The target was a bacterial thioredoxin: MAKFGELISAEKPVLIDFYTDYNDTESTIGTLRNVAAALGDKAKVIKIDIKKNEMLADALRVKGNPTFMIYKNGEMKWRQTGFQDANTLIGLVQQYV

The starting binder was a nanobody, numbered sequentially along its chain: EVQLVESGGGVVQPGGSLRLSCAASGFTVSFSVMYWYRQAAGIERELIASIKSGKGIYYVKSVKGRFTISRDNSENTMYLQMNSLRAEDTGLYYCAKPESYGIEIFDPRGKPIGYWGQGTLVTVSS

In silico complex, binder last:
């Protein structure tokens, strides 16, 4: 909980992927690594396991997976439930760089 | 106190096999995602395999079918069985885990922030 607040407080945009182990496939694992590499030091990329962070997921009303969120300066700028490819995520995050 | 200690590296001929061990202390391996990375001389560390707290397993294409990641919860140890070794598999092999339970933070090079072992050297020489 305190760690989450610190993570989203960044001046840089923070992309968060809320996921479960059963739905985190080979392609989805590579997607977030590719997004992180493409954005470099312009953004933070974080994966959060819903089942290991149930209180946080409940507080943020995460009901489906994957659920993506973009934060900047502690404010949620965007969220979407459902699969997103790397190019889409990169483009969305870049709007807040 | 979290510690990861790799062992099992050595010199092997092409086509040979090695089994690497990652002995863990300060946490339970079955409750964490864990990774194997390797580093060839002059190159950044690259992810080669990961195992999730459940049954999810990932391999990079260059090792898929040749390497097998596993863990033994009674020994609190993760393994990497490496078969059909090639010269390009030469490098320093690291095990790693994320810093936080259920949270993976990636640095600008796409590597997770967390705990790393000191590595075990694998040399495949022809």
């Amino acid at each position: 909980m305190a760690k989450f607040g610190e993570l989203i407080s960044a001046e840089k945009p923070v992309l968060i992927d809320f996921y479960t182990d059963y739905n985190d496939t080979e392609s989805t694992i590579g997607t977030l690594r590719n997004v992180a590499a493409a954005l470099g030091d312009k953004a933070k990329v974080i994966k959060i396991d819903i089942k290991k962070n149930e209180m946080l997921a409940d507080a943020l009303r995460v009901k489906g997976n994957p659920t993506f969120m973009i934060y900047k300066n502690g404010e949620m700028k965007w969220r979407q439930t459902g699969f997103q490819d790397a190019n889409t995520l990169i483009g969305l995050v870049q709007q807040y760089v | 106190e979290v510690q990861l200690v790799e062992s099992g590296g050595g010199v092997v001929q092409p086509g040979g096999s090695l089994r690497l061990s990652c002995a863990a202390s300060g946490f339970t391996v079955s409750f964490s995602v864990m990774y194997w990375y390797r580093q060839a001389a002059g190159i950044e560390r690259e992810l080669i395999a990961s195992i999730k707290s459940g049954k999810g397993i990932y391999y990079v294409k260059s090792v898929k079918g040749r390497f097998t990641i596993s863990r033994d919860n009674s020994e609190n140890t993760m393994y990497l069985q490496m078969n059909s070794l090639r010269a390009e598999d030469t490098g320093l092999y690291y095990c790693a885990k994320p810093e936080s339970y259920g949270i993976e933070i990636f640095d600008p090079r796409g590597k997770p922030i967390g705990y790393w072992g000191q590595g075990t050297l694998v040399t495949v020489s022809s």

All structures and outcomes reported here were predicted by computation, and none was measured in an experiment.

Step 1 introduced p.Ser53Thr/p.Tyr101Arg into the nanobody, and the starting design was predicted to remain the better binder. Ser53 in CDR2 had made a hydrogen bond to target Lys52, and Tyr101 in CDR3 had rested against the same lysine. The variant could not be placed reliably on the target. An arginine beside a lysine may have been repelled, but its effect could not be separated from that of the branched threonine. Neither replacement was kept.

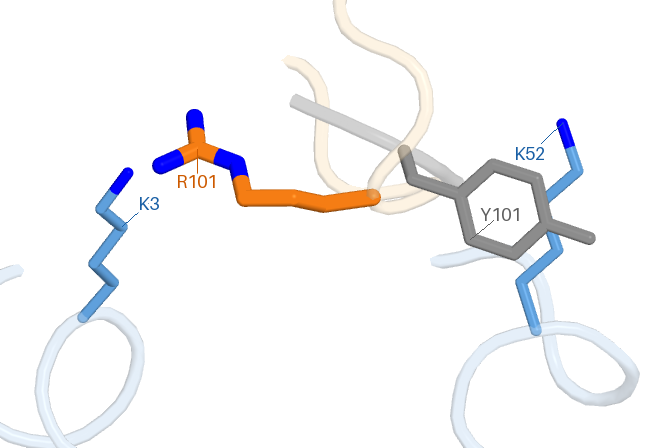
The p.Tyr101Arg replacement is shown with the old side chain in gray, the new one in orange, and target Lys3 and Lys52 in blue. The close-ups each come from a single predicted structure, whose polar contacts are dashed; the description keeps to bonds found in a majority of the models.

Following p.Tyr101Asp in step 2, the nanobody was predicted to bind more strongly. The short aspartate only grazed target Lys52, where the tyrosine ring had packed, and binder Ser53 lost its hydrogen bond to that lysine. Since direct contact decreased, the gain may have come from charge attraction, which does not require tight packing. This variant became the running best.

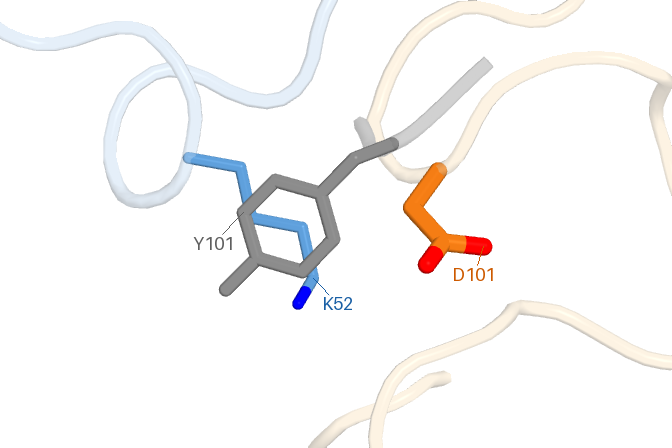
The p.Tyr101Asp replacement is shown beside target Lys52.

In comparison to the running best, the step 3 binder carrying p.Gly56Ser showed essentially no change in predicted affinity. Gly56 in CDR2 had only brushed target Asp21, whereas the serine formed a hydrogen bond to its backbone. Elsewhere, binder Glu104 stopped packing against target Lys47. The two changes may have offset each other, or the new bond may have been worth little more than one to water. Gly56 stayed.

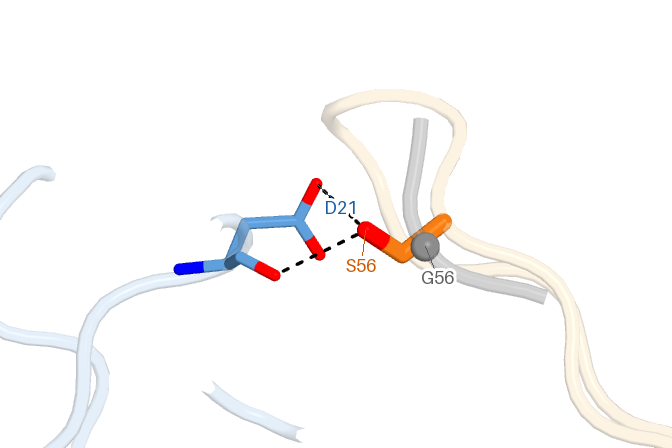
The p.Gly56Ser replacement is shown beside target Asp21.

In step 4, p.Lys55Gly enhanced predicted affinity for the target. The CDR2 lysine had made marginal contact with target Asp21, and the glycine had no persistent partner, so the contacts did not explain the gain. Glycine can adopt backbone angles that strain other residues, which may have suited this loop. The replacement joined Asp101 in the running best.

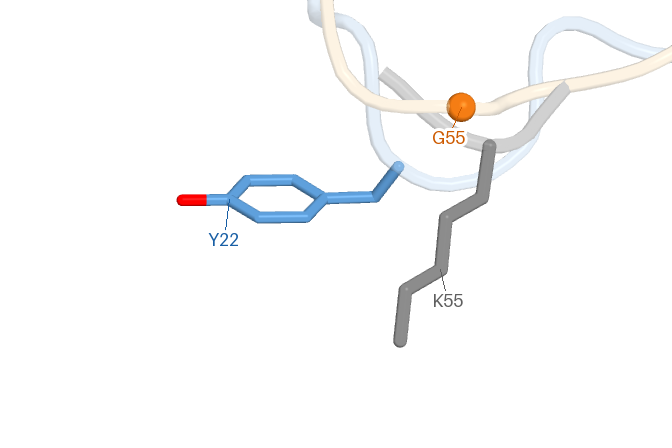
The p.Lys55Gly replacement is shown near target Tyr22.

Had p.Asp107Glu gone ahead in step 5, the running best was expected to be the better binder by far. Neither acid at this CDR3 position held a lasting contact with the target. Even so, binder Glu104 lost its hydrogen bond to target Tyr19, and binder Pro108 left target Gly40 and Asp41. New contacts from binder Val60, Lys64 and Ile103 did not compensate. The shorter aspartate may have supported the shape of the loop, and it was retained.

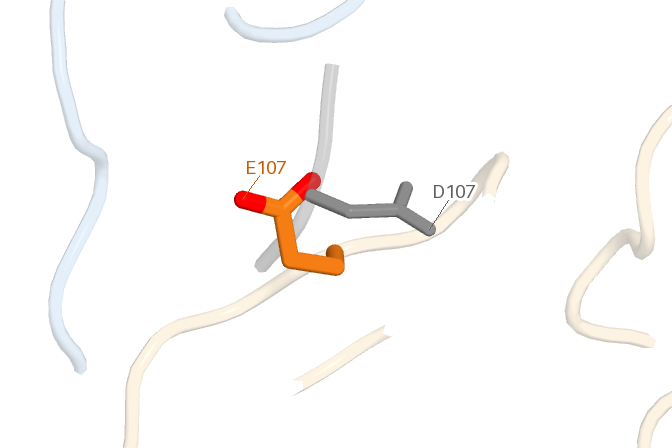
The p.Asp107Glu replacement is shown with no target residue close enough to be drawn.

Following p.Phe31Ser in step 6, the nanobody was predicted to bind about as strongly as before. This CDR1 position made a hydrogen bond to target Lys52 through its backbone, and serine preserved it. The aromatic ring therefore seemed to add little at the interface. The running best kept Phe31.

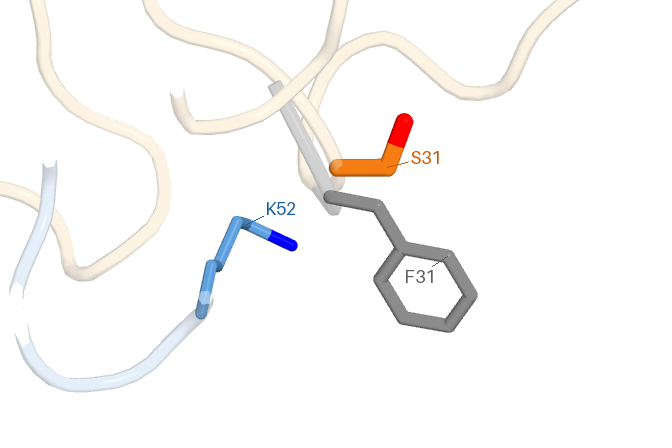
The p.Phe31Ser replacement is shown beside target Lys52.

Compared with the running best, the step 7 binder carrying p.Ser53Ala/p.Gly102Ala showed a large loss of predicted affinity. Ser53 had lightly touched target Asp21, Asp49 and Lys52. Gly102 in CDR3 had used its main chain to bond with the backbone of target Asp49 and with target Asn53. No dependable binding arrangement emerged for the variant. A methyl group at 102 may have crowded this close approach, although losing the serine hydroxyl could also have mattered. Both replacements were dropped.

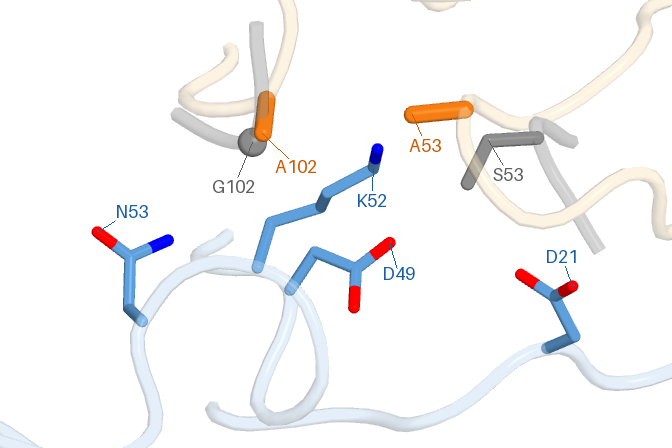
The p.Ser53Ala/p.Gly102Ala replacements are shown with target Asp21, Asp49, Lys52 and Asn53.

In step 8, p.Lys52Ser/p.Glu104Phe sharply reduced predicted affinity. Binder Lys52 had lain against target Tyr19, Asp21 and Asp24, forming a salt bridge with Asp24 while sitting near the like charge of target Lys47. The serine engaged only Asp21, packing against it and bonding to its backbone. Phe104 kept the main-chain bond with target Lys47 but lost the glutamate's packing there and its hydrogen bond to target Tyr19, and the nanobody shifted on the target. Losing that polar anchor was a plausible cause, though this step did not isolate it. The pair was not kept.

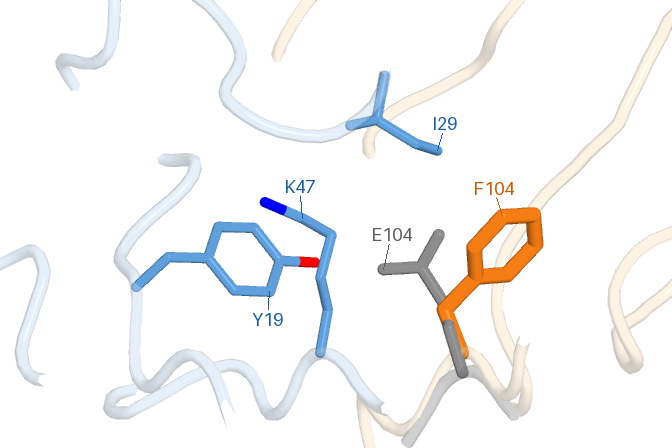
The p.Glu104Phe replacement is shown with target Tyr19, Ile29 and Lys47.

Had p.Gly110Leu been adopted in step 9, the running best was predicted to be much the stronger binder. Gly110 in CDR3 had skimmed target Arg33 and Ala36, both on a helix, and the leucine variant could not be positioned with confidence. There may have been no room for a large side chain beside the helix, or the loop may have needed the flexibility of glycine. Gly110 stayed.

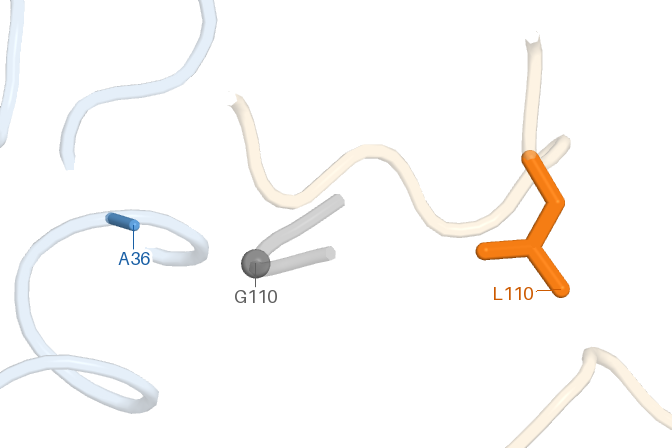
The p.Gly110Leu variant is laid onto the earlier design's pose, beside target Ala36.

Following p.Gly102Trp in step 10, the nanobody was predicted to bind far more weakly. The tryptophan pressed against target Ile48, Lys52 and Asn53 and kept the main-chain bond with target Asp49. However, the glycine's hydrogen bond to Asn53 disappeared, and binder Ile105 came away from target Leu7. As in step 7, a close backbone fit here seemed to matter more than added side-chain surface. Gly102 was retained.

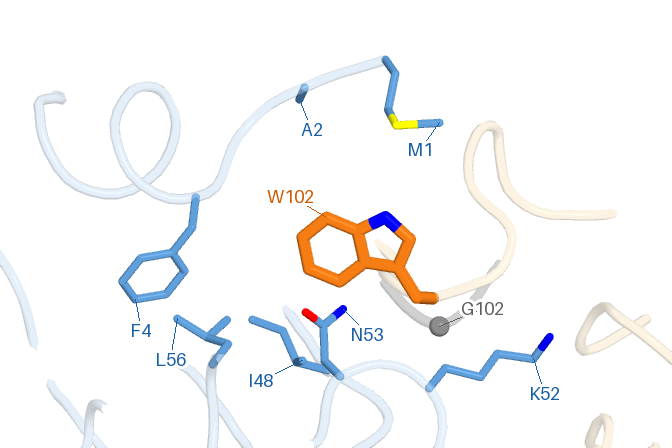
The p.Gly102Trp replacement is shown among target residues including Ile48, Lys52 and Asn53.

In comparison to the running best, the step 11 binder carrying p.Ser50Trp showed a loss of predicted affinity. Ser50 in CDR2 had no stable target contact, while the tryptophan reached target Ile29. Binder Ile105 also gained contact with target Ile46, but binder Tyr58 and Glu104 lost their packing against target Glu26 and Lys47, respectively. The bulky ring may have made its contact at its neighbors' expense, and it was not kept.

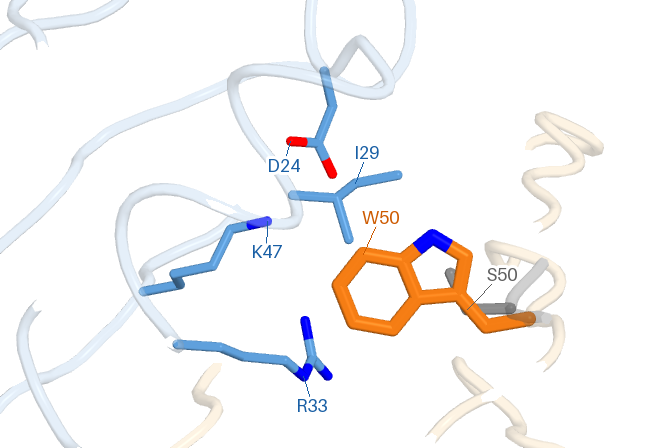
The p.Ser50Trp replacement is shown with target Asp24, Ile29, Arg33 and Lys47.

In step 12, p.Ile103Leu was roughly neutral for predicted affinity. The CDR3 isoleucine had loosely touched a patch that included target Leu7 and Ile46. Leucine settled more firmly against those two, but binder Ile105 lost its own contact with Leu7. This looked like an even exchange of hydrophobic packing, and Ile103 stayed.

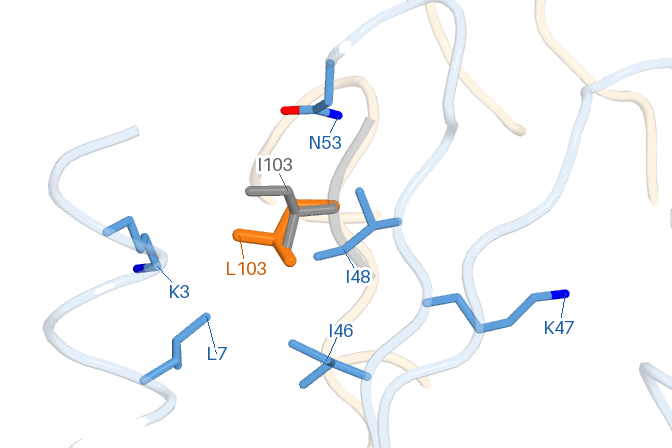
The p.Ile103Leu replacement is shown with target Lys3, Leu7, Ile46, Lys47, Ile48 and Asn53.

When p.Tyr58Asn/p.Arg109Asn went ahead in step 13, the running best was predicted to be outperformed. Tyr58 in CDR2 had packed against target Glu26 and Ile29 and bonded to target Arg33. Asn58 still touched Ile29 but made hydrogen bonds to the backbone and side chain of target Asp24, while Arg33 formed a salt bridge with binder Glu104. In CDR3, Arg109 had lacked a steady partner, and Asn109 just reached target Ala37. Either the new polar network or the removal of a positive charge could have helped. Both replacements were carried forward.

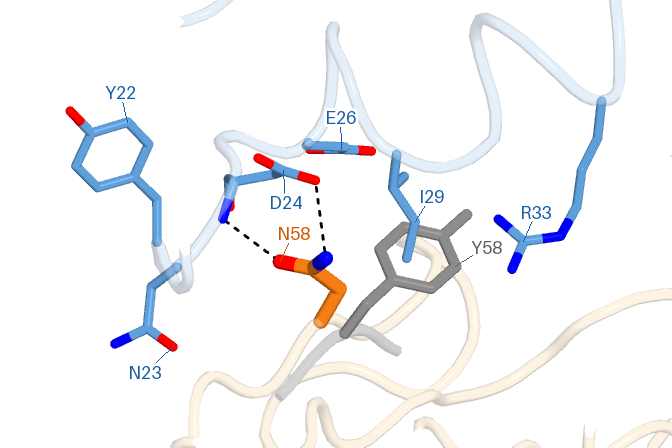
The p.Tyr58Asn replacement is shown with target Tyr22, Asn23, Asp24, Glu26, Ile29 and Arg33.

Following p.Lys52Ser/p.Asn58Tyr in step 14, the nanobody was predicted to bind more strongly. Ser52 kept contact with target Asp21 but gave up the lysine's other partners, including its salt bridge to target Asp24. The restored Tyr58 exchanged the asparagine's bonds to Asp24 for packing across target Ser27, Ile29 and Gly30, and binder Tyr35 moved from target Arg33 to Ile29. A small residue at 52 may have let these rings settle more favorably. The pair entered the running best, which also cast suspicion on Phe104 as the cause of the loss in step 8.

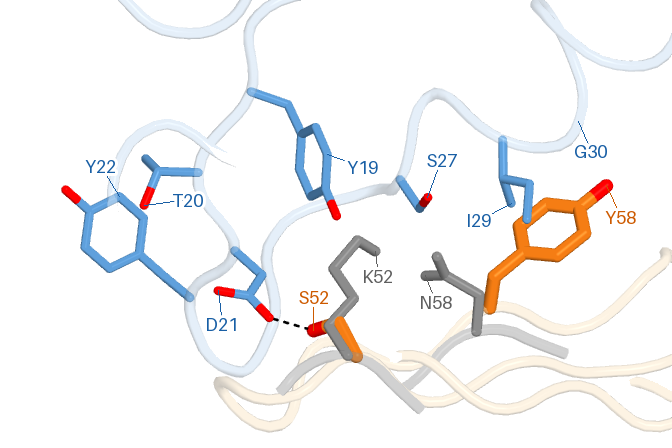
The p.Lys52Ser/p.Asn58Tyr replacements are shown among target residues including Asp21, Ser27, Ile29 and Gly30.

Compared with the running best, the step 15 binder carrying p.Glu104Met showed a large loss of predicted affinity. Methionine preserved both the main-chain bond and the packing with target Lys47, but not the hydrogen bond to target Tyr19. Binder Leu47 and Tyr58 also lost contact with target Arg33 and Ile29, respectively. This single replacement pointed to the carboxylate, which can accept a bond from the tyrosine hydroxyl and complement the nearby lysine's charge. Glu104 stayed.

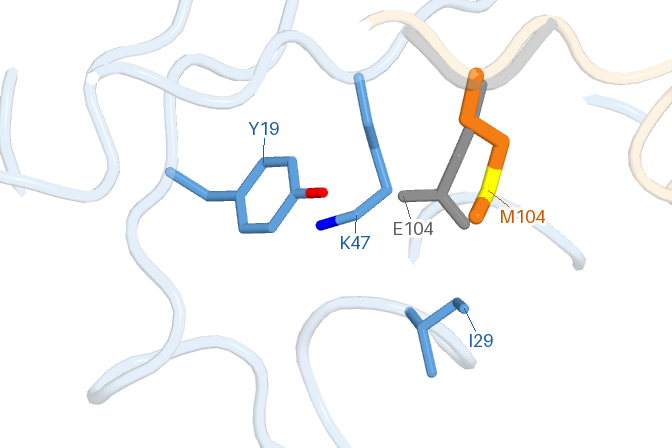
The p.Glu104Met replacement is shown with target Tyr19, Ile29 and Lys47.

In step 16, p.Ser50Phe/p.Gly56Lys reduced predicted affinity. Both original residues had only grazed the target. Phe50 now leaned on target Ile29, and Lys56 lay against target Asp21 and bonded to its backbone. Meanwhile, binder Tyr35 lost Ile29, and binder Glu104 no longer packed against target Lys47. The resemblance to step 11 suggested crowding by a ring at 50, though the lysine could have contributed. Neither replacement was kept.

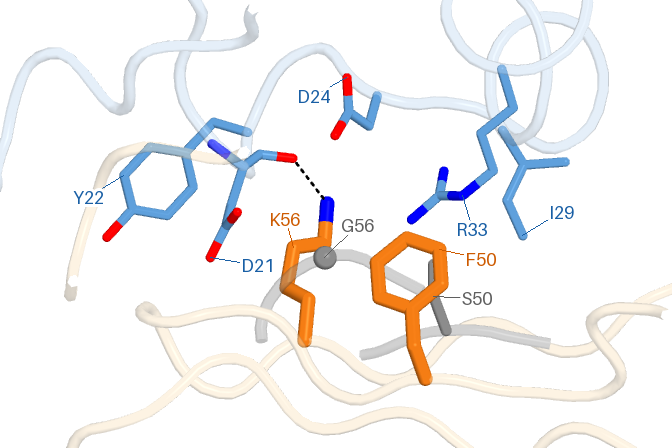
The p.Ser50Phe/p.Gly56Lys replacements are shown with target Asp21, Tyr22, Asp24, Ile29 and Arg33.

Had p.Ser52Lys/p.Gly54Lys gone ahead in step 17, the running best was expected to remain the far better binder. Binder Lys52 regained its salt bridge to target Asp24, but again sat close to the positive charge of target Lys47. Lys54 packed against target Asp21 and made a backbone hydrogen bond to it, where glycine had made only light contact. Binder Tyr35 and Leu47 both lost target Ile29. Added bulk and charge in CDR2 may have disturbed that hydrophobic patch, and the pair was dropped.

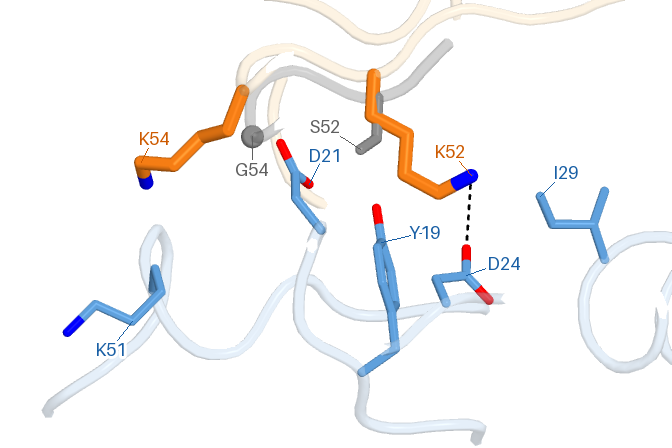
The p.Ser52Lys/p.Gly54Lys replacements are shown with target Tyr19, Asp21, Asp24, Ile29 and Lys51.

Following p.Ser52Gln/p.Phe106Tyr in step 18, the nanobody was predicted to bind more weakly. Gln52 retained contact with target Asp21 and added packing and a hydrogen bond with target Tyr19. Tyr106 in CDR3 kept the phenylalanine's contacts with target Val45 and Lys47 and also reached target Leu32, Arg33 and Ala36. These added contacts did not explain the loss, although burying a hydroxyl or ordering a longer side chain can be costly. Ser52 and Phe106 stayed.

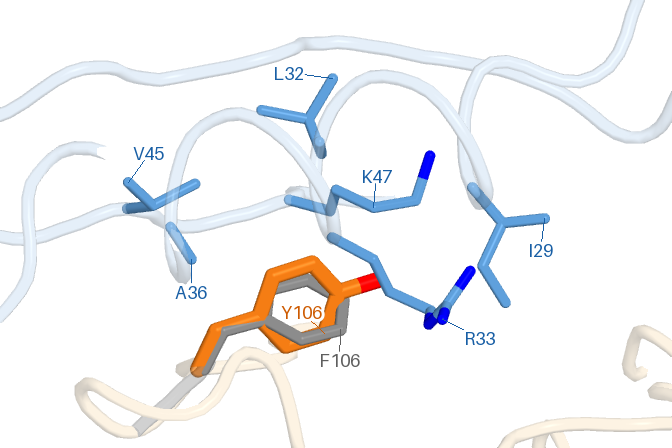
The p.Phe106Tyr replacement is shown with target Ile29, Leu32, Arg33, Ala36, Val45 and Lys47.

In comparison to the running best, the step 19 binder carrying p.Asn109Ala showed no appreciable change in predicted affinity. Both residues merely brushed target Ala37, which suggested that the amide had no specific role in binding. Asn109 was retained.

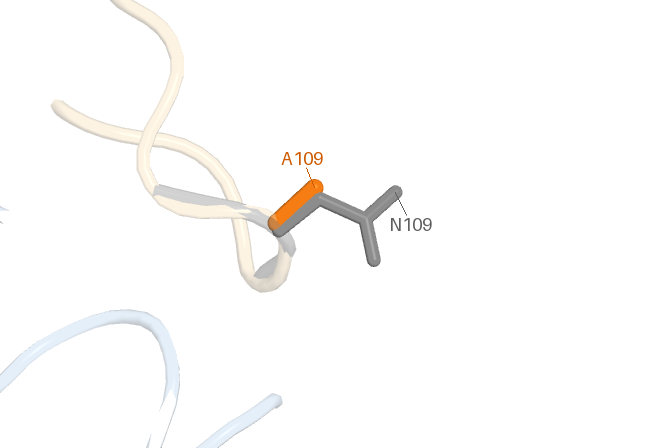
The p.Asn109Ala replacement is shown with no target residue near enough to be drawn.

The best design overall came from step 14. It differed from the start by p.Lys52Ser/p.Lys55Gly/p.Tyr101Asp/p.Arg109Asn, had a confidently modelled interface, and was predicted to bind far better than the starting nanobody.

Its sequence was: EVQLVESGGGVVQPGGSLRLSCAASGFTVSFSVMYWYRQAAGIERELIASISSGGGIYYVKSVKGRFTISRDNSENTMYLQMNSLRAEDTGLYYCAKPESDGIEIFDPNGKPIGYWGQGTLVTVSS

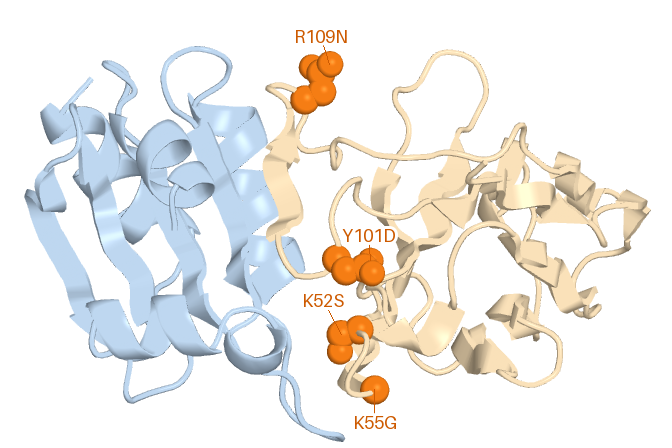
The final complex is shown with the target in pale blue, the binder in pale orange, and the side chains that differ from the start as orange spheres.

Taken together, the predictions favored a CDR3 that paired its backbone with the target strand from Val45 to Asp49, through binder Gly102, Glu104 and Phe106. They preferred glycine at 102 for a close approach and glutamate at 104 beside target Tyr19 and Lys47. Hydrophobic Ile105 and Phe106 covered that strand, and binder Pro108 rested on target Gly40 and Asp41. A second patch brought binder Tyr35, Tyr58 and framework Leu47 around target Ile29.

Around these anchors, the predictions favored a binder with aspartate at 101 near target Lys52, and small CDR2 residues, with serine at 52 and glycine at 55. Binder positions 31, 56, 103 and 109 tolerated the single replacements tried. The changes to avoid were nonpolar residues at 104, large rings at 50, side chains at 102 or 110, paired lysines at 52 and 54, and lengthening Asp107. Extra contacts often came with weaker predicted binding, so preserving the strand pairing and the loop shape behind it appeared to matter more than adding bulk.